Client: What is the target?

Consultant: It is NADH-quinone oxidoreductase, possibly just one domain of it, from an unclassified Candidatus Omnitrophota bacterium. The binder is a 78-residue minibinder.

Client: Here is the target sequence: MRTNEIFMAIKTDFPEARQEEETGAVIIPKESLLKITQYLKNHRLAFDNLHCITAIDRAERVELAYTLYSISEHHGITLKIYLTAGEENVASLAELWKSANWLEREVYDLFGVIFLNHPDLRRILNPYDWKGHPLRKSYSHPEVSIKPRL

And here is the starting binder: SSDEERLRIDFDISVKEDEDGEYILIIDSEMFLEEDDSEEPLSRLKILVVFKSEKSAERLKEYVERLYENANKRYLRQ

Predicted complex (target, then binder):
Amino acid sequence: MRTNEIFMAIKTDFPEARQEEETGAVIIPKESLLKITQYLKNHRLAFDNLHCITAIDRAERVELAYTLYSISEHHGITLKIYLTAGEENVASLAELWKSANWLEREVYDLFGVIFLNHPDLRRILNPYDWKGHPLRKSYSHPEVSIKPRL
Amino acid sequence: SSDEERLRIDFDISVKEDEDGEYILIIDSEMFLEEDDSEEPLSRLKILVVFKSEKSAERLKEYVERLYENANKRYLRQ
Repeated sequence: MRTNEIFMAIKTDFPEARQEEETGAVIIPKESLLKITQYLKNHRLAFDNLHCITAIDRAERVELAYTLYSISEHHGITLKIYLTAGEENVASLAELWKSANWLEREVYDLFGVIFLNHPDLRRILNPYDWKGHPLRKSYSHPEVSIKPRL
Repeated sequence: SSDEERLRIDFDISVKEDEDGEYILIIDSEMFLEEDDSEEPLSRLKILVVFKSEKSAERLKEYVERLYENANKRYLRQ
């Protein structure tokens, strides 16, 4: 299926979905992420692969883009969510795709995004007891760092 | 961490200037389990951080390179 046909299938059951014109990414509220991804994995569209997460820090928000793939149907879609300052959390997808387990730990470690119900959300790059998230705009580098608010 | 978490992290980190004159730090990483002979990574992550200053982007690039290098040393144990 083409990207616009996949969007229309999503839009039919999730009218809150919007399509970004330049990229074809499907923009959804973060609260819909788990339901939409469960729908896509278990639906005829057969999205069985989380290929990539893209994380973007835009100062007042974090953008997460989930690139999903169907190996059997040979199609893909990108879902995009926005996380506003003070509410940088979203449901974990680790129960759906094994790759999400490590990806979400990497994003947590670097950005401080909390993945709700992740089975083992802990740092994977920084040392275990490290304070702060180096890719956030509010982060001070180690020798002069201001402690992170989390 | 568990000895069973023998990760190898392949990464590529760059800074580029966009059309608006801002600087984008780009991190591409792929994770593998060292005991798994699969050519497919466990996961792929792309990170984009936007800066107004090239110097700030390059400083963070050097820091993140060291961070990934040190993490690999801990996980590979070789």

What does the site look like?

Consultant: The target offers an exposed strand, H51 to D57, which pairs with the binder's third strand. Beside it, a target helix presents W102, L103 and E106, and loops supply I124, L125, P134 and L135. The binder's first two strands reach W102, and its second helix lies across the loops. All structures and binding changes here are computed predictions, not observations.

Client: Weaker or stronger: the binder with E4->L/V50->Y?

Consultant: Neither, by prediction. On the binder's third strand, Y50 keeps valine's backbone hydrogen bond to target K137 and adds packing against I56. Position 4, in the first helix, has no steady contact with either side chain. The starting design remains the current lead.

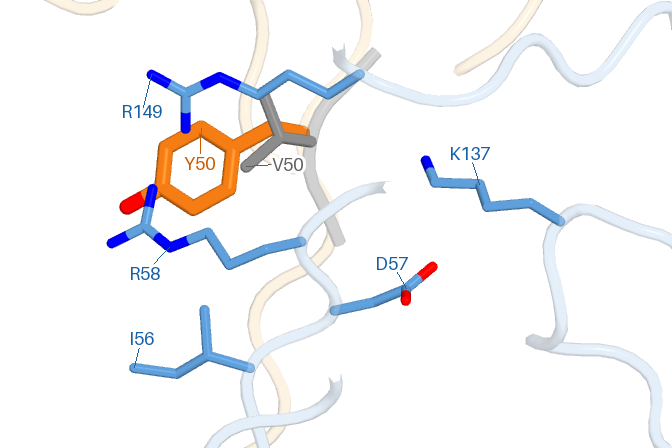
V50->Y near target I56, R58 and K137, with the old side chain gray, the new one orange and target residues blue. These views use one predicted model apiece and draw its polar contacts as dashes; a bond that most other predictions lack is treated as absent in the text.

Client: Does I47->V/V50->Y compromise binding relative to the current lead?

Consultant: No, it's a predicted improvement, and both replacements carry forward. In the third strand, the shorter V47 still touches target F111 but gives up L135, while Y50 rests against I56 and R58. Since Y50 brings no gain alongside L4, valine may help the strand settle, though it is never tested alone.

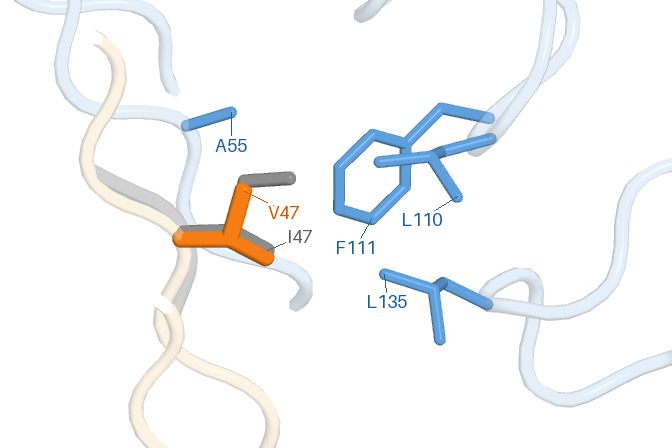
I47->V beside target L110, F111 and L135.

Client: Up, down, or flat: binding after L48->Q/F51->Y?

Consultant: Up, in the model, so this becomes the current lead. Q48 preserves leucine's backbone bonds to target A55 and D57 and its contact with I56. Y51 leans on target K137, where phenylalanine had no steady partner. Elsewhere, binder D18, D20 and E22 gain salt bridges to target R58. More polar side chains may suit this charged end of the site, but neither replacement can take sole credit.

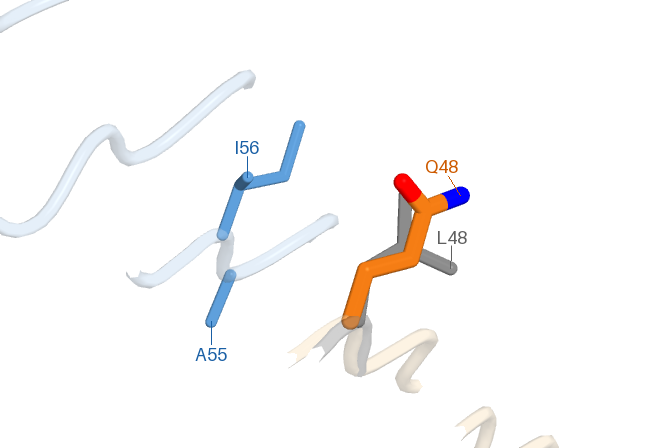
L48->Q next to target A55 and I56.

Client: What impact does E30->K/R44->H have on binding strength?

Consultant: Predicted strength is essentially unaffected, so the current lead stays. H44 loses arginine's hydrogen bond and packing with target H51, but retains C52 and the backbone pairing with I53, which may be what matters here. Position 30, in the second strand, has no steady contact with either charge.

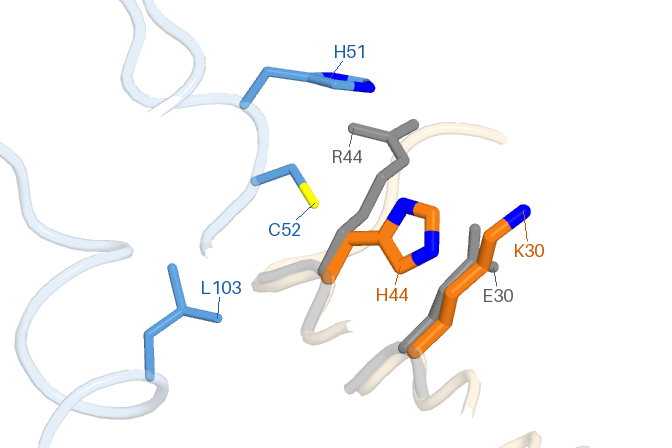
R44->H and E30->K, shown with target H51, C52 and L103.

Client: What happens to binding in the D3->E/L67->T variant?

Consultant: It likely stays put, and the variant is set aside. In the first helix, E3 reaches target W102, where aspartate had no steady contact. In the second helix, T67 keeps leucine's contacts with L125 and N126 and adds a hydrogen bond to N126. Extra contacts need not add up to a predicted gain.

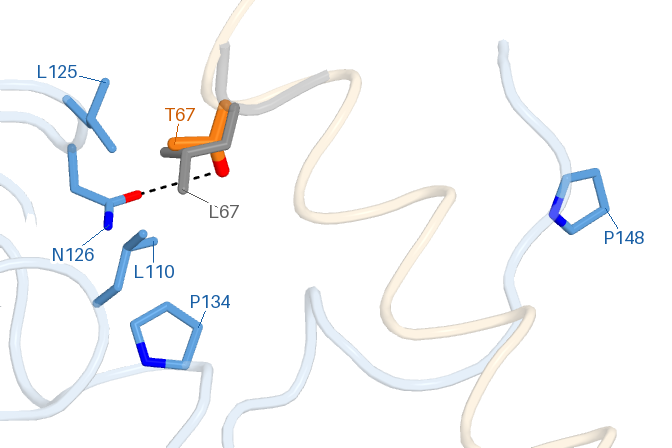
L67->T among target L125, N126 and P134.

Client: True or false: K46->R/L67->F would boost affinity.

Consultant: False; predicted affinity falls sharply, and both are dropped. R46 keeps the strand pairing and target T54 but loses lysine's contact with C52. F67 leaves target L125 for W130 and P134, still touching N126, and the salt bridges to R58 disappear. As threonine is tolerated at 67 and stays on L125, the ring may be too bulky, though R46 could equally contribute.

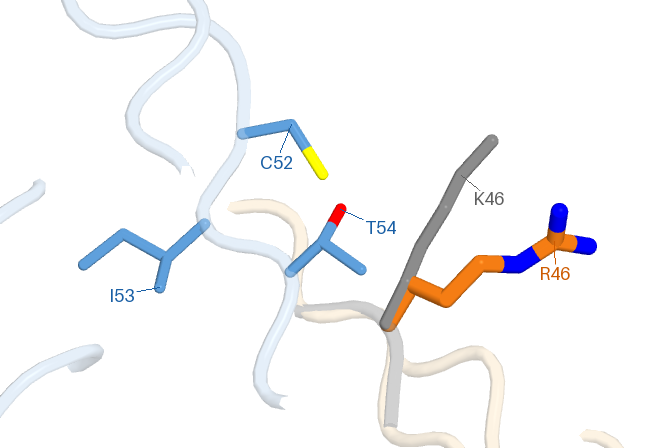
K46->R over target C52, I53 and T54.

Client: Is the binder weaker or stronger with E22->D/Y63->I?

Consultant: Neither, as modelled, so the current lead holds. The shorter D22, in the second strand, loses its salt bridge to target R58, and those from D18 and D20 go too. In the second helix, I63 only grazes H141 and P148, whereas tyrosine lay against P134 and I146. Apparently neither the R58 bridges nor that ring is essential.

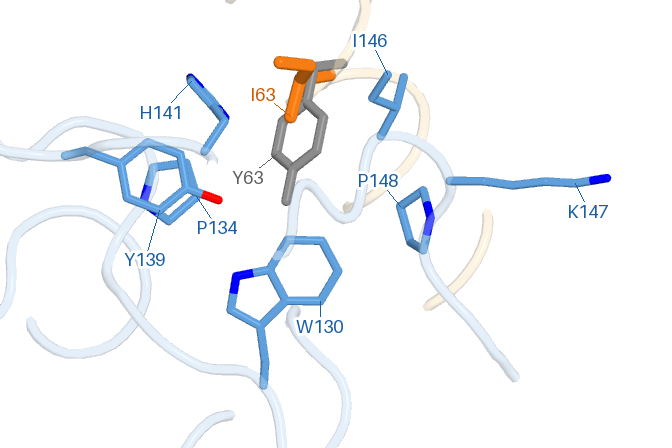
Y63->I near target P134, H141, I146 and P148.

Client: Does M31->H/Y51->Q compromise binding?

Consultant: Yes, severely, according to the prediction, and neither is kept. Binder M31, in the second strand, nestles against target W102, E106 and I124; histidine offers only a hydrogen bond to E106. Q51 merely brushes K137 and V144, where tyrosine rested on K137, and the R58 bridges vanish. Uncovering the greasy W102 and I124 patch is a plausible cause, although the two effects are not separated.

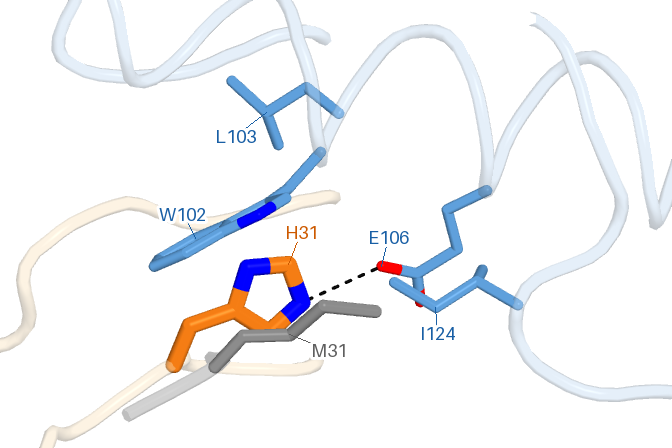
M31->H facing target W102, E106 and I124.

Client: After Y68->I/R74->I, is binding up, down, or flat?

Consultant: Far down, by prediction, so the current lead is unchanged. Both sit in the binder's second helix. Y68 hydrogen-bonds to target E106 and packs against it and L125, while isoleucine hardly reaches L125. R74 bonds to the L125 backbone and touches L150, while I74 has no steady partner. The R58 bridges also go. Short nonpolar side chains cannot supply those hydrogen bonds, which probably loosens the helix.

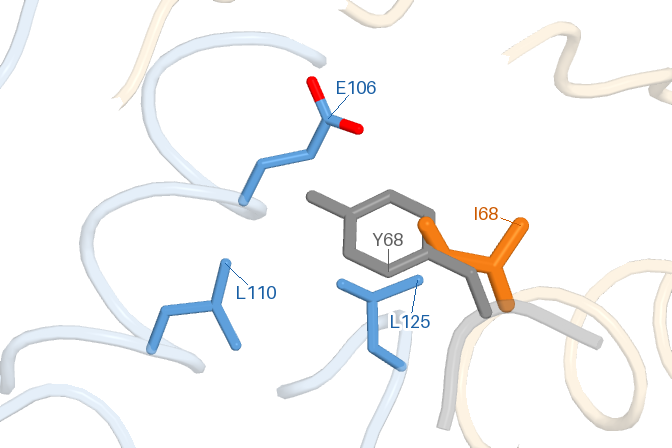
Y68->I beside target E106, L110 and L125.

Client: Identify the impact of E4->D/R44->H.

Consultant: Computed binding strength is about the same, and the pair is not adopted. In the current lead, binder E4 forms salt bridges with target R105 and R122, and D4 maintains both, so either acid seems to serve. H44 again gives up target H51 while holding C52 and the I53 backbone.

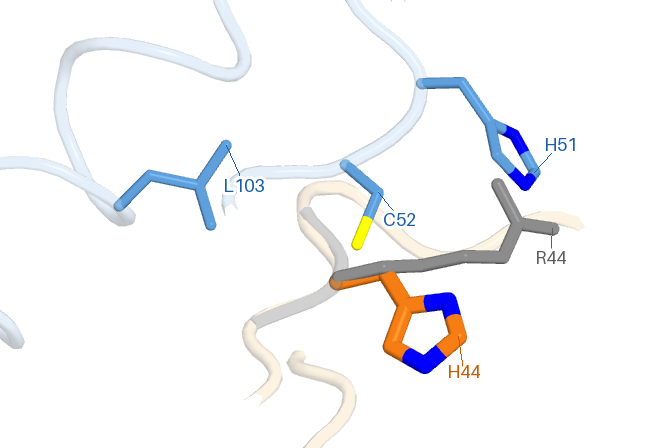
R44->H alongside target H51 and C52.

Client: What happens to binding with D3->E/P41->Y?

Consultant: It likely goes up, making this the current lead. E3 gains a salt bridge to target K98 and packs against W102, where D3 had no steady contact. Y41, in the third strand, only skims H51, while proline had no steady partner. Binder E40 also pairs with K98 and E4 touches W102, though R44 loses H51. Because E3 gives no gain with T67, replacing proline may help by letting the nearby backbone adjust, but that is an inference.

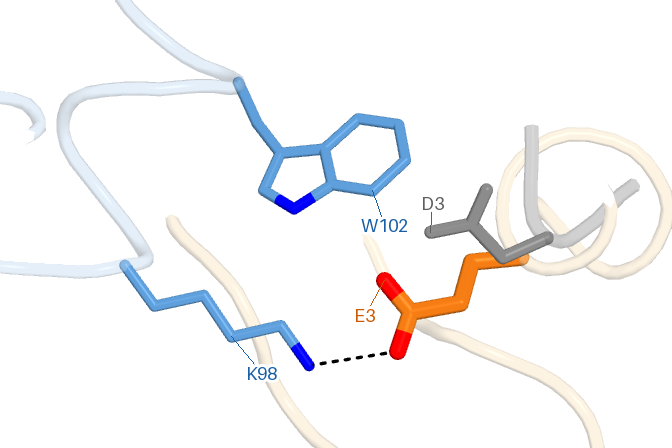
D3->E with target K98 and W102.

Client: True or false: S1->D/R44->H would raise affinity.

Consultant: False; predicted affinity stays level, and the current lead stands. At the binder's tip, serine barely reaches target R122 and aspartate has no steady contact. H44 matches arginine's remaining contacts, with C52 and the I53 backbone, again suggesting that this position works mainly through its main chain.

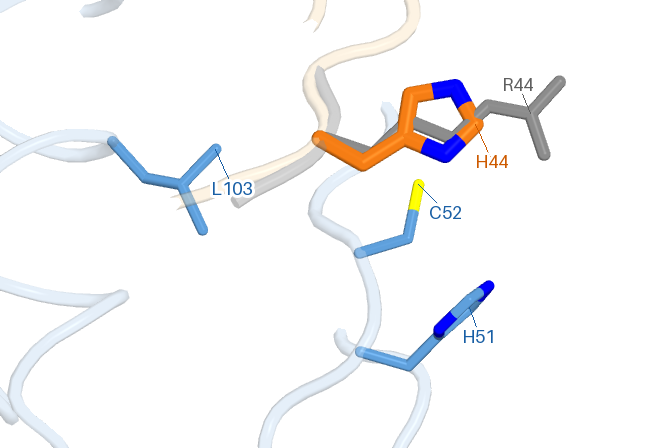
R44->H by target H51, C52 and L103.

Client: Weaker or stronger with L60->A/L67->T?

Consultant: Neither is predicted, so both are left behind. Position 60 in the second helix is marginal here, grazing target P134 as leucine and H141 as alanine. T67 retains L125 and N126, trading P148 for a hydrogen bond to N126. Binder Y63 and V64 pick up loop contacts while R66 and R74 shed some, so the changes may offset each other.

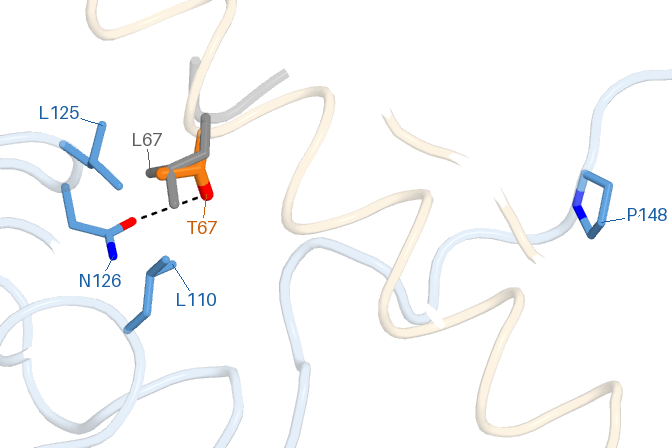
L67->T near target L125, N126 and P148.

Client: Does L45->F/Q48->V compromise binding?

Consultant: Yes, the model has it binding more weakly, and it is discarded. Binder L45, in the third strand, fills a pocket of target I53, L103, E106 and V107. Phenylalanine touches all those plus A55 and L110. V48 preserves glutamine's contacts, but the R58 bridges are lost. The contacts don't clearly explain the decline; the ring may crowd the pocket, or valine may suit position 48 less well.

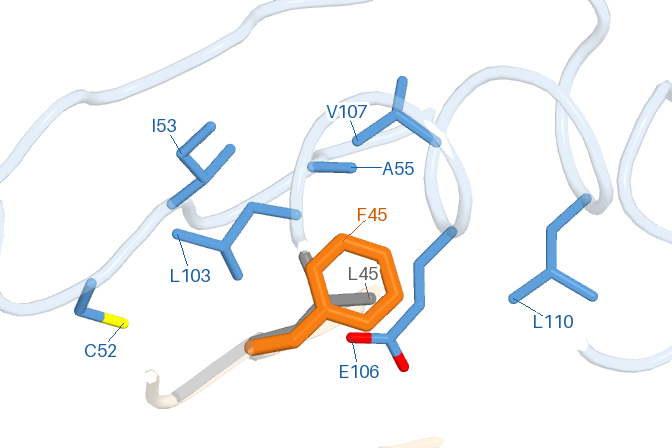
L45->F amid target I53, A55, L103, V107 and L110.

Client: Up, down, or flat for E4->D/Y63->E?

Consultant: Flat, as computed, leaving the current lead in place. D4 keeps the bridges to target R105 and R122 but slips off W102. E63 exchanges tyrosine's packing on P134, V144 and P148 for a hydrogen bond to Y139. Position 63 appears to accept very different chemistry.

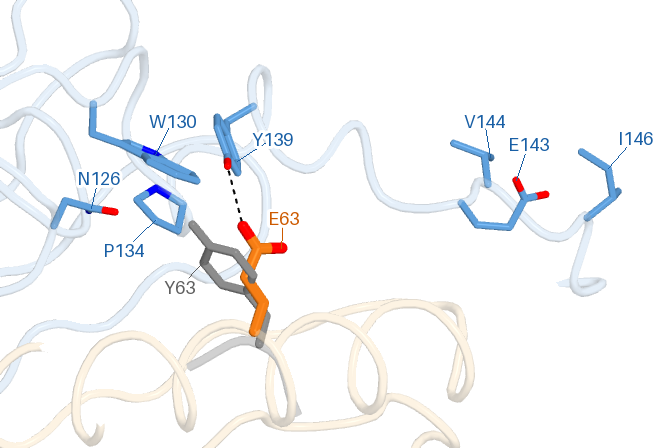
Y63->E near target P134, Y139 and V144.

Client: How does Y63->W/N70->R affect binding strength?

Consultant: It is predicted to be much the same, and neither carries forward. W63 keeps target P134 and V144 and swaps P148 for W130. Further along the helix, R70 leans on P148 but loses asparagine's hydrogen bond to that residue's backbone and its contact with L150. Larger side chains seem to bring no net benefit here.

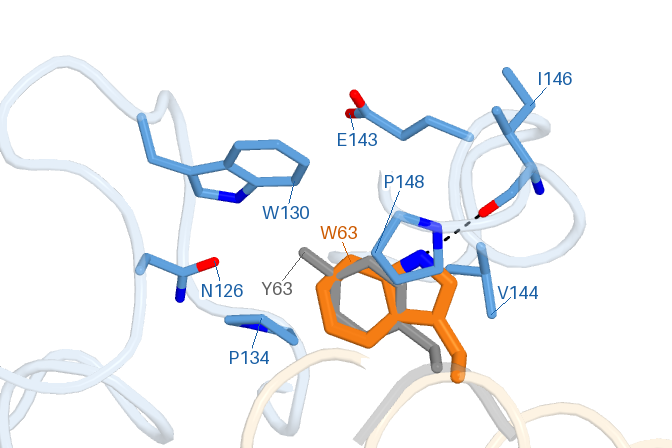
Y63->W among target W130, P134 and V144.

Client: What becomes of binding in the L7->H/E40->I variant?

Consultant: It likely goes down, so the current lead is retained. In the first strand, H7 touches target W102 and I124 just as leucine does, but is more polar. I40, in the third strand, cannot form glutamate's salt bridge to K98, and E3 loses its bridge too. Either a poorer match to the nonpolar patch or the lost charge pairing could be responsible.

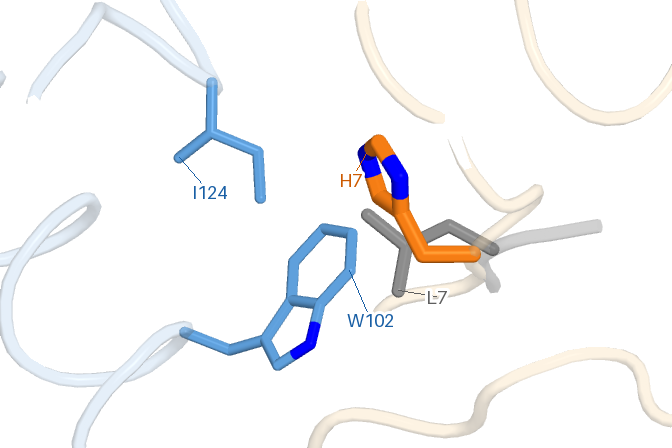
L7->H against target W102 and I124.

Client: True or false: K46->E/Y68->K would boost affinity.

Consultant: False; modelled affinity drops steeply, and the pair is rejected. E46 keeps the backbone pairing and target T54 but loses C52. K68 makes no steady contact, forfeiting tyrosine's hold on E106 and L125 even though its charge might seem to suit E106. Every variant altering 46 or 68 fares much worse, suggesting both matter, though neither is changed alone.

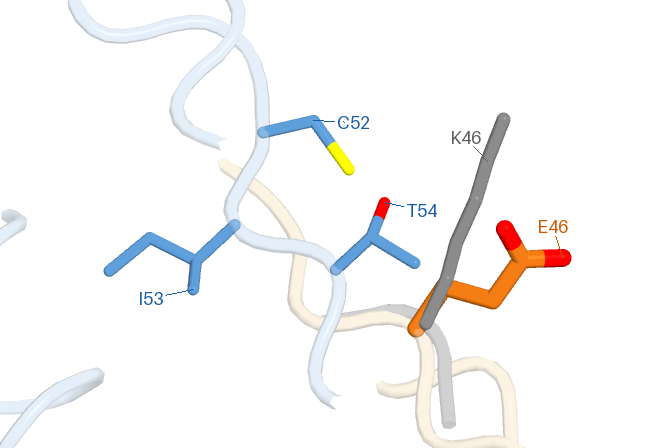
K46->E above target C52, I53 and T54.

Client: Which design is best overall?

Consultant: The one carrying D3->E/P41->Y/I47->V/L48->Q/V50->Y/F51->Y. It is predicted to bind far better than the start, with a confidently modelled interface.

Its sequence is: SSEEERLRIDFDISVKEDEDGEYILIIDSEMFLEEDDSEEYLSRLKVQVYYKSEKSAERLKEYVERLYENANKRYLRQ

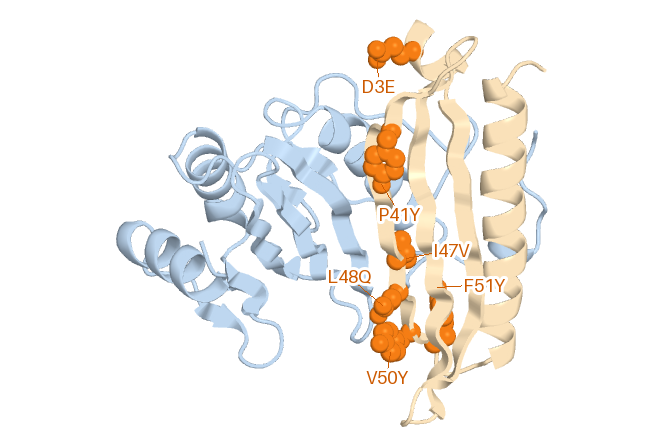
The final complex, with the target pale blue, the binder pale orange and side chains that differ from the start as orange spheres.

Client: So what does this target want from a binder?

Consultant: The predictions favor a strand, binder positions 44 to 50, paired with target I53, A55 and D57. Along it they favor leucine at 45 for the pocket, lysine at 46, valine at 47 against F111, glutamine at 48, and tyrosines at 50 and 51 near R58 and K137.

They also favor nonpolar binder L7 and M31 over target W102 and I124, Y68 bonding to E106, and R74 reaching the L125 backbone. Acids at binder 3, 4 and 40 complement target K98, R105 and R122, with tyrosine at 41 accompanying the gain there. Binder 44 and 63 are forgiving, 67 accepts leucine or threonine, and the R58 bridges appear dispensable.

Since replacements come in pairs, the warnings are inferences: avoid phenylalanine at binder 45 or 67, histidine at 7 or 31, and giving up K46, Y68 or R74.